# Minibinder mutants against a nucleoside 2-deoxyribosyltransferase

The target was nucleoside 2-deoxyribosyltransferase from Candidatus Magasanikbacteria.

Target sequence: MNIQFLASTKGGRELHKTYRDIVSLLETYGTVHGKHLTETSLTVHGETSLSSTAILDREIATLAHADLIVAEVTTPSLGVGYLIAIAVEKKKQVLCFYQGEHTDKLSAIIRGNDAIQLHLYKTREDIQHILETEI

Starting binder: GEIEVYFGGLTEEENEELNADLKALSSEDGDAARKKIFEKYVAKLDEEDLKEARENLARQLKEVGDSSAAGSVLKNMLEAIEAQLEKEEAAQ

The two are predicted to dock like this:
């Protein structure tokens, strides 16, 4: 199973730990793409820069090969929302996690899409249970 | 080219500060100066983050080779991570 993970880079330390937890749990189900948000790396700039078009094409190709899209949507991201919309149009299974007790601050355009499996969570155990139920 | 480092367990702000510190080094600063910068930031990582970083950087080092300029930076990062893991193991 190929899984695409999506999340904002601006989630802060607590959400970063959560992103790591989600990726760790997803790896028990398949190969996870988008782990770079949680992976330590060295990049050498200016030698192989991709154009914005090339970056988008790569993301769309990765999405097209994914069996499951998992997004952490607590912190808003235009890019995450954009890729979720593409995933829904491609009829991919889209599973979204939102931290807390309610989704009042989440965009109505995400909340109102019945093709998205939107779940509230508070703990790693909540995430684990949701994944066991929905995968 | 310009080098950029990312630690998965640091916040975006902490990674930005780390890269600013690295960029402030002169071309004549040696490995010891880079190691001190990495030591400051890896001390903020928990054990799980340190182990993830060790695994990913070791993989990347194997890909780029020990003798490359990128390989030298990767070795400095790994040395700081190993030193931090040893401190945490001794404290248990």
């Amino acid at each position: 199973m190929n899984i695409q993970f999506l999340a904002s880079t601006k989630g802060g330390r607590e959400l970063h730990k959560t992103y790591r937890d989600i990726v760790s749990l997803l790896e028990t189900y398949g190969t996870v793409h988008g782990k770079h948000l949680t992976e330590t790396s060295l990049t050498v700039h200016g030698e192989t820069s991709l154009s914005s078009t090339a970056i988008l094409d790569r993301e769309i190709a990765t999405l097209a090969h994914a069996d499951l899209i998992v997004a952490e949507v607590t912190t808003p991201s235009l890019g995450v929302g954009y890729l979720i919309a593409i995933a829904v149009e491609k009829k991919k299974q889209v599973l979204c996690f939102y931290q807390g007790e309610h989704t009042d601050k989440l965009s109505a355009i995400i909340r109102g899409n019945d093709a998205i499996q939107l779940h509230l969570y508070k703990t790693r155990e909540d995430i684990q249970h949701i994944l066991e139920t929905e995968i | 080219g310009e080098i950029e480092v990312y630690f998965g367990g640091l916040t975006e702000e902490e990674n930005e500060e780390l890269n600013a510190d690295l960029k402030a080094l002169s071309s004549e600063d040696g490995d010891a100066a880079r190691k001190k910068i990495f030591e400051k930031y890896v001390a903020k990582l928990d054990e799980e983050d340190l182990k993830e970083a060790r695994e990913n950087l070791a993989r990347q080092l194997k890909e780029v080779g020990d003798s490359s300029a990128a390989g030298s930076v990767l070795k400095n990062m790994l040395e700081a991570i190993e030193a931090q893991l040893e401190k945490e193991e001794a404290a248990q």

All structures and binding effects described here were computed with a model, and none was measured.

## The loops and the paired strand

The binder mutation D46→A came out behind the starting design in the prediction. D46, in a loop, had formed a salt bridge with target R20, which alanine cannot do. The mutant had no reliable docked arrangement, so blaming the lost bridge is only an inference.

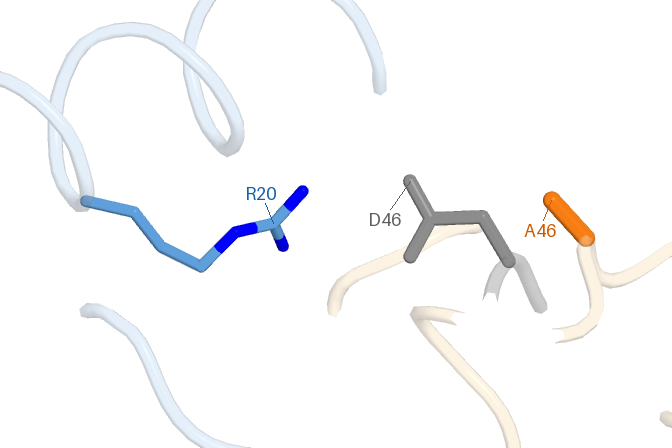
D46→A beside target R20, with the old side chain in gray, the new one in orange and target residues in blue. The close-ups each come from a single predicted structure, whose polar contacts are dashed; the text follows the consensus of the predictions, so the two can differ.

G1→Y was inferior by the score. The binder's N-terminal glycine had only grazed target V44 and H45. The model could not place the tyrosine mutant with confidence, leaving no contacts to explain the result.

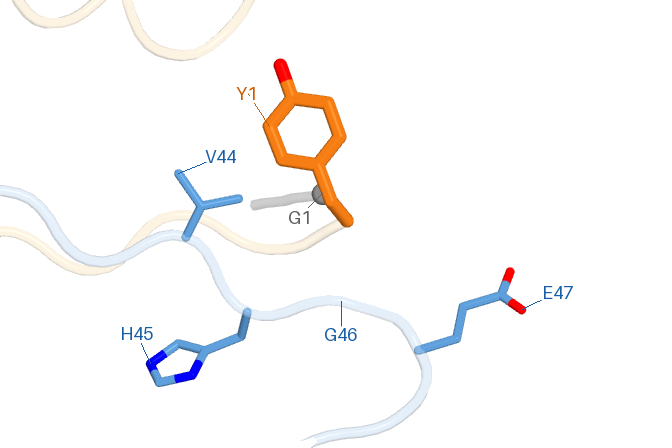
G1→Y with target V44, H45, G46 and E47.

E14→V and A53→F together gave a predicted loss. Binder E14, in helix 1, had made a salt bridge with target R13, and A53, in helix 3, had rested against target T40. Either the missing charge or a bulky ring in alanine's place could have hurt, but the complex was too uncertain to tell.

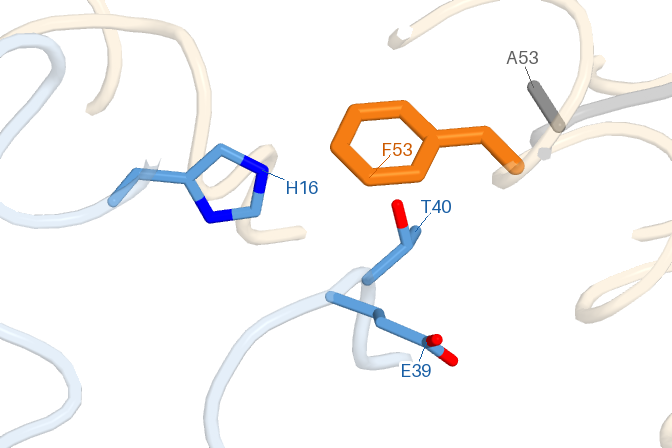
A53→F with target H16, E39 and T40.

E4→S came out ahead in the prediction and became the running best. In strand 1 of the binder, E4 had paired through its backbone with target T43, while hydrogen-bonding to and packing against target H45. Serine kept the hydrogen bonds without that packing, and binder V5 gained contact with target L42. A short polar side chain seemed sufficient here, although the contacts did not clearly account for the gain.

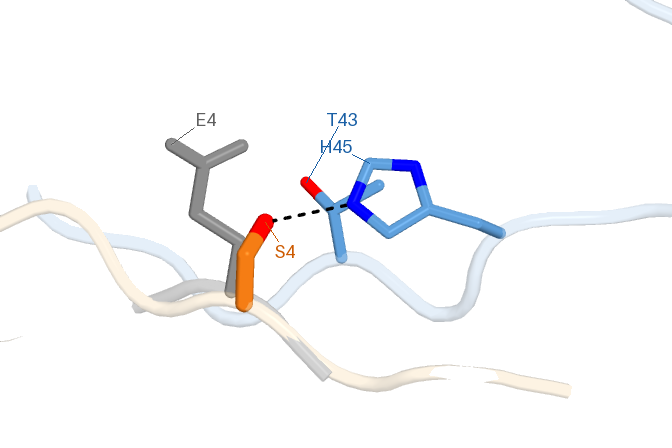
E4→S with target T43 and H45.

E2→K with L74→T produced a large predicted loss. Binder E2, just before strand 1, had formed a backbone hydrogen bond with target H45, and L74, in helix 4, had packed against target L42. The mutant's binding mode was unresolved. A smaller, polar threonine may have covered L42 poorly, but its effect could not be separated from the charge reversal.

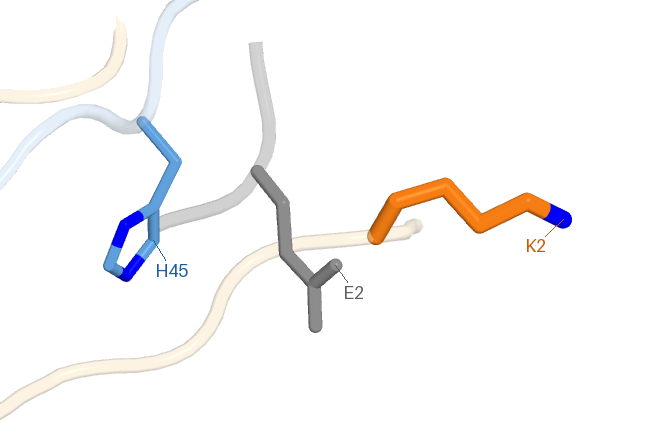
E2→K near target H45, with the mutant superimposed on the earlier design's pose.

## Helix 1 and the segment leading into it

E12→Y with D46→Y left the prediction essentially unchanged, and neither was kept. Binder E12, in helix 1, had hydrogen-bonded to target T9 and formed a salt bridge with K10, whereas tyrosine packed against both. Binder D46, by then paired with target K17, exchanged that salt bridge for tyrosine packing on target R13. The new packing may have offset the lost charge pairs, so an acid at position 46 did not appear indispensable.

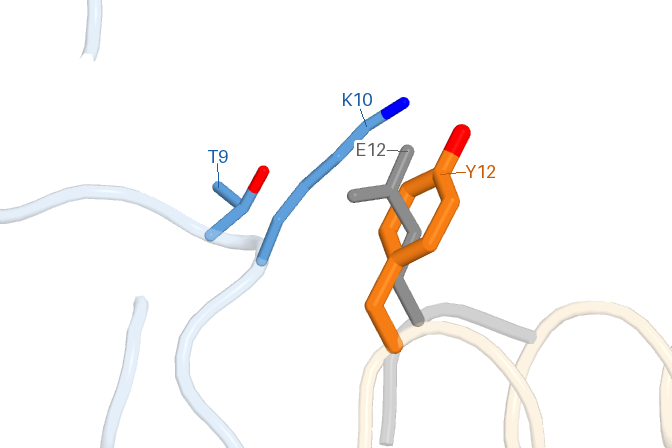
E12→Y with target T9 and K10.

I3→Y with G8→P was superior by the score, and both entered the running best. In strand 1, tyrosine lay against target L42 as isoleucine had. In the following loop, glycine's backbone hydrogen bonds to target H16 and T40 gave way to proline packing on target T38, E39 and T40. Binder D49 also gained a salt bridge with target K17, while binder V5, Y6 and T11 lost some packing. Proline may have stiffened the loop and filled space, but this mutant alone could not assign the credit.

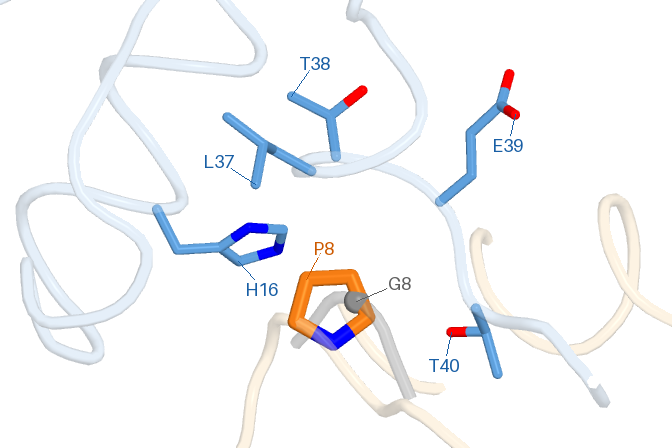
G8→P with target H16, L37, T38, E39 and T40.

E12→W gave a predicted gain and was carried forward. Glutamate had at this stage only packed against target K10, while tryptophan lay across both T9 and K10. The backbone of binder P8 also gained a hydrogen bond to target H16. The broad indole plausibly suited the threonine methyl group and the aliphatic stem of lysine.

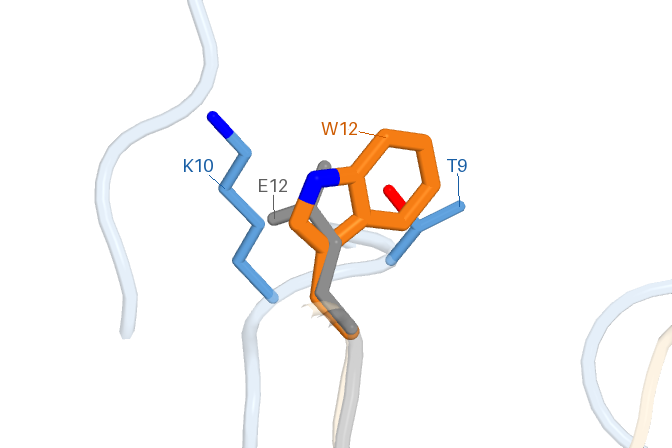
E12→W with target T9 and K10.

## The helical flanks and the strand edge

E55→K was neutral in the prediction and was not retained. Neither side chain at this helix 3 position touched the target consistently, which probably explains the tolerance of a reversed charge. Nearby, binder N56 gained a hydrogen bond to the backbone of target T40 as binder E52 lost its hydrogen bonds to that residue.

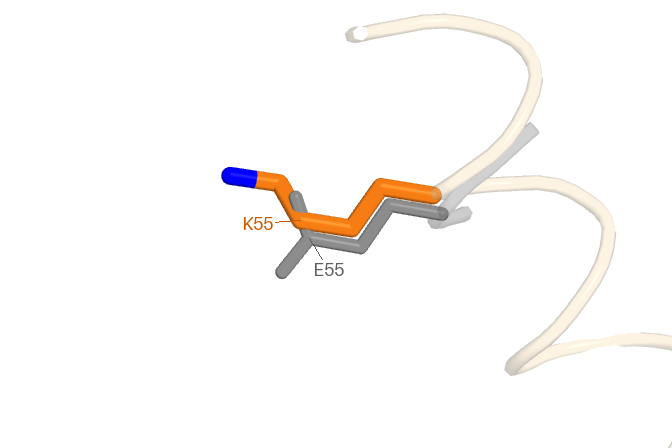
E55→K, with no target residue near enough to be drawn.

The predicted effect of Y6→Q was negative. Binder Y6, in strand 1, had packed against target L37 and hydrogen-bonded to its backbone. Glutamine preserved only the main-chain pairing with target S41, and binder E52 lost its packing on target T40. The site apparently benefited from a ring that both covered the leucine and held a hydroxyl within reach of its backbone.

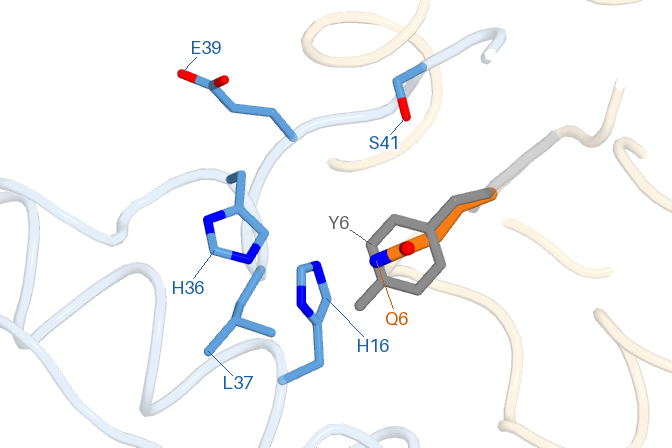
Y6→Q with target H16, H36, L37, E39 and S41.

A70→V scored level with the running best and was set aside. In helix 4, alanine had scarcely reached target L42 and V44. Valine packed against both, and binder V5 regained contact with L42, yet the added hydrophobic contact brought no predicted benefit.

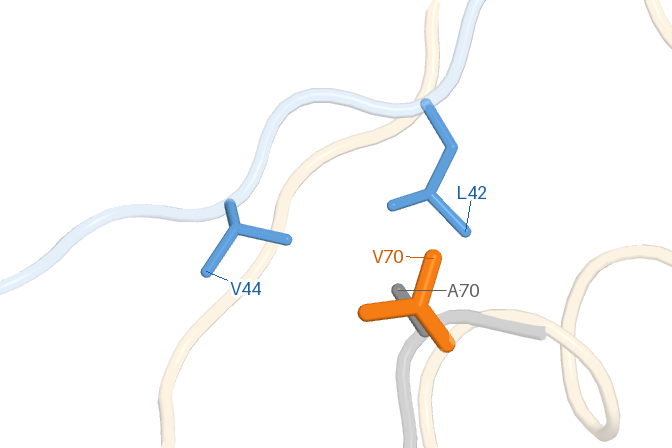
A70→V with target L42 and V44.

K44→Y made no appreciable difference to the prediction and was not adopted. Lysine and tyrosine at this position in binder helix 2 each only brushed target R13, so there was probably little to gain or lose.

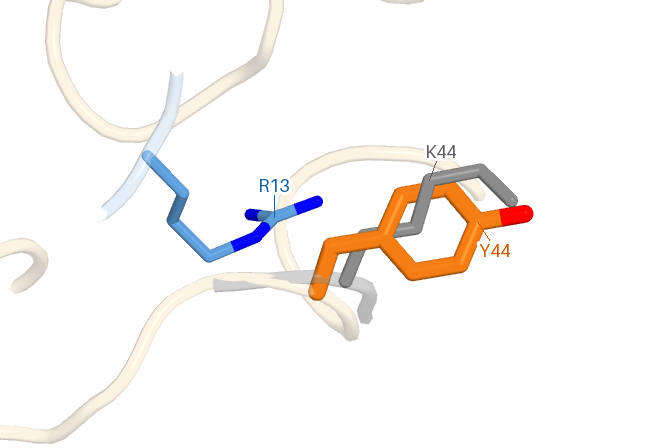
K44→Y with target R13.

E2→R with E47→L also tied with the running best, which remained in place. Arginine kept the backbone hydrogen bond to target H45 but lost glutamate's packing there, and binder P8 lost its hydrogen bond to target H16. Binder position 47, in helix 3, had no persistent target contact before or after. This tolerance of a positive residue at position 2 hinted that L74→T had driven the earlier large loss, without establishing it.

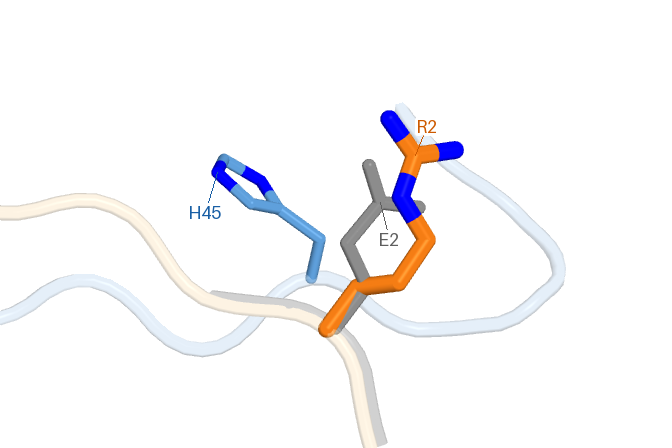
E2→R with target H45.

## Strand 1 and its adjoining loop

S4→E with P8→G, which restored both starting residues, came out far behind in the prediction. Glutamate made the same kinds of contact with target T43 and H45 as serine did in the running best. Glycine lost proline's packing on target H16, T38, E39 and T40, and its backbone bonded to T40 instead of H16. Binder Y6 also lost its packing on target L37, and binder E48 its salt bridges with target K17 and R20.

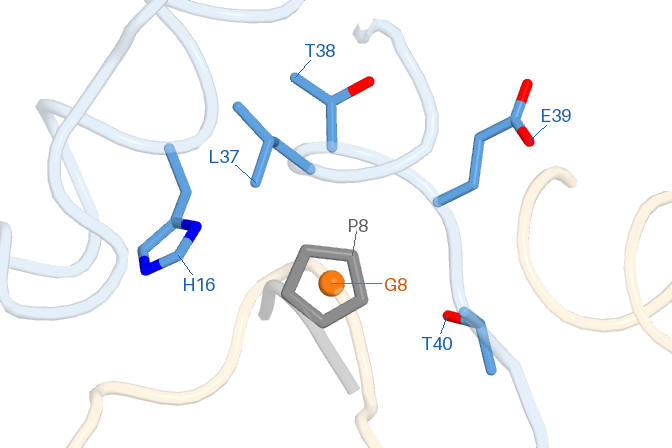
P8→G in the double mutant, with target H16, L37, T38, E39 and T40.

P8→G alone was also markedly inferior by the score. Glycine's backbone hydrogen-bonded to target H16 and T40, but the ring's packing was gone. Binder E52 and N56 lost contact with target E39, although binder Y6 gained it. This mutant isolated proline's contribution and suggested that its packing, its rigidity or both mattered more than an extra backbone hydrogen bond.

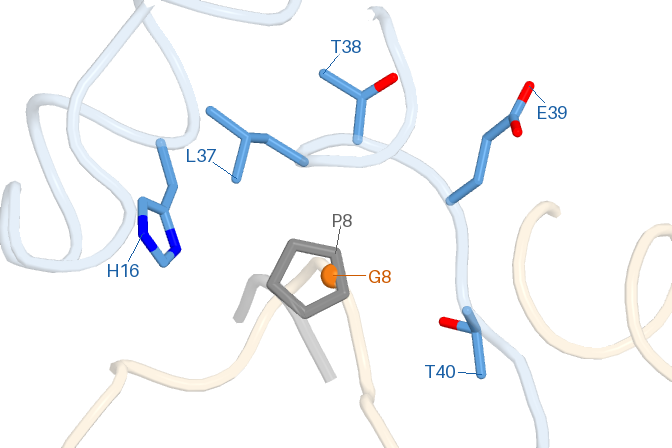
P8→G as a single mutation, with target H16, L37, T38, E39 and T40.

P8→D gave a predicted loss, though a less severe one than glycine. Aspartate hydrogen-bonded to target H16, formed a salt bridge with R20, packed against T38 and made a backbone hydrogen bond to T40. It lacked proline's packing on H16, E39 and T40, and binder Y6 again stopped packing on target L37. The polar contacts seemed to compensate only partly for the ring.

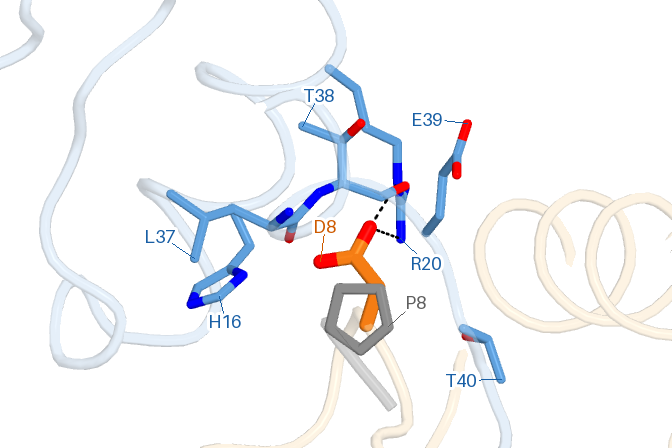
P8→D with target H16, R20, L37, T38, E39 and T40.

## The interface as a whole

The best design overall carried I3→Y, E4→S, G8→P and E12→W. It came out far ahead of the starting binder in the prediction, with a confidently modelled interface.

Final binder: GEYSVYFPGLTWEENEELNADLKALSSEDGDAARKKIFEKYVAKLDEEDLKEARENLARQLKEVGDSSAAGSVLKNMLEAIEAQLEKEEAAQ

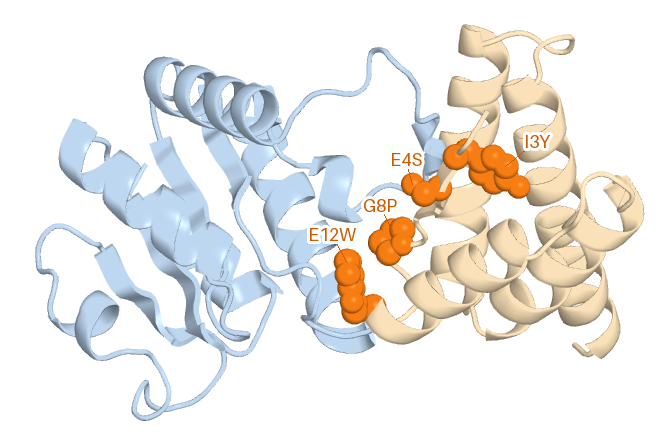
The final complex, with the target in pale blue, the binder in pale orange and the side chains that differ from the start as orange spheres.

The predictions favored a binder that paired the backbone of positions 2, 4 and 6 with target H45, T43 and S41. The best-supported side chains were proline at binder position 8, against target H16 and T38–T40, and tyrosine at 6, against target L37. They also favored small, polar serine at binder position 4 and broad, aromatic tryptophan at 12, over target T9 and K10.

In the final model, binder Y3, Q60, V73 and L74 surrounded target L42, although tyrosine's advantage at position 3 was never isolated. Binder F7, E52, A53 and L57 enclosed target T40. The acidic binder residues E14, D46, E48 and D49 met the target's basic R13, K17 and R20.

The predictions argued against glycine or aspartate at binder position 8, glutamine at 6, tyrosine at 1 and alanine at 46. They also disfavored E14→V with A53→F and E2→K with L74→T, judged only as pairs. The mutations tried at peripheral binder positions 44, 55 and 70 offered no predicted advantage.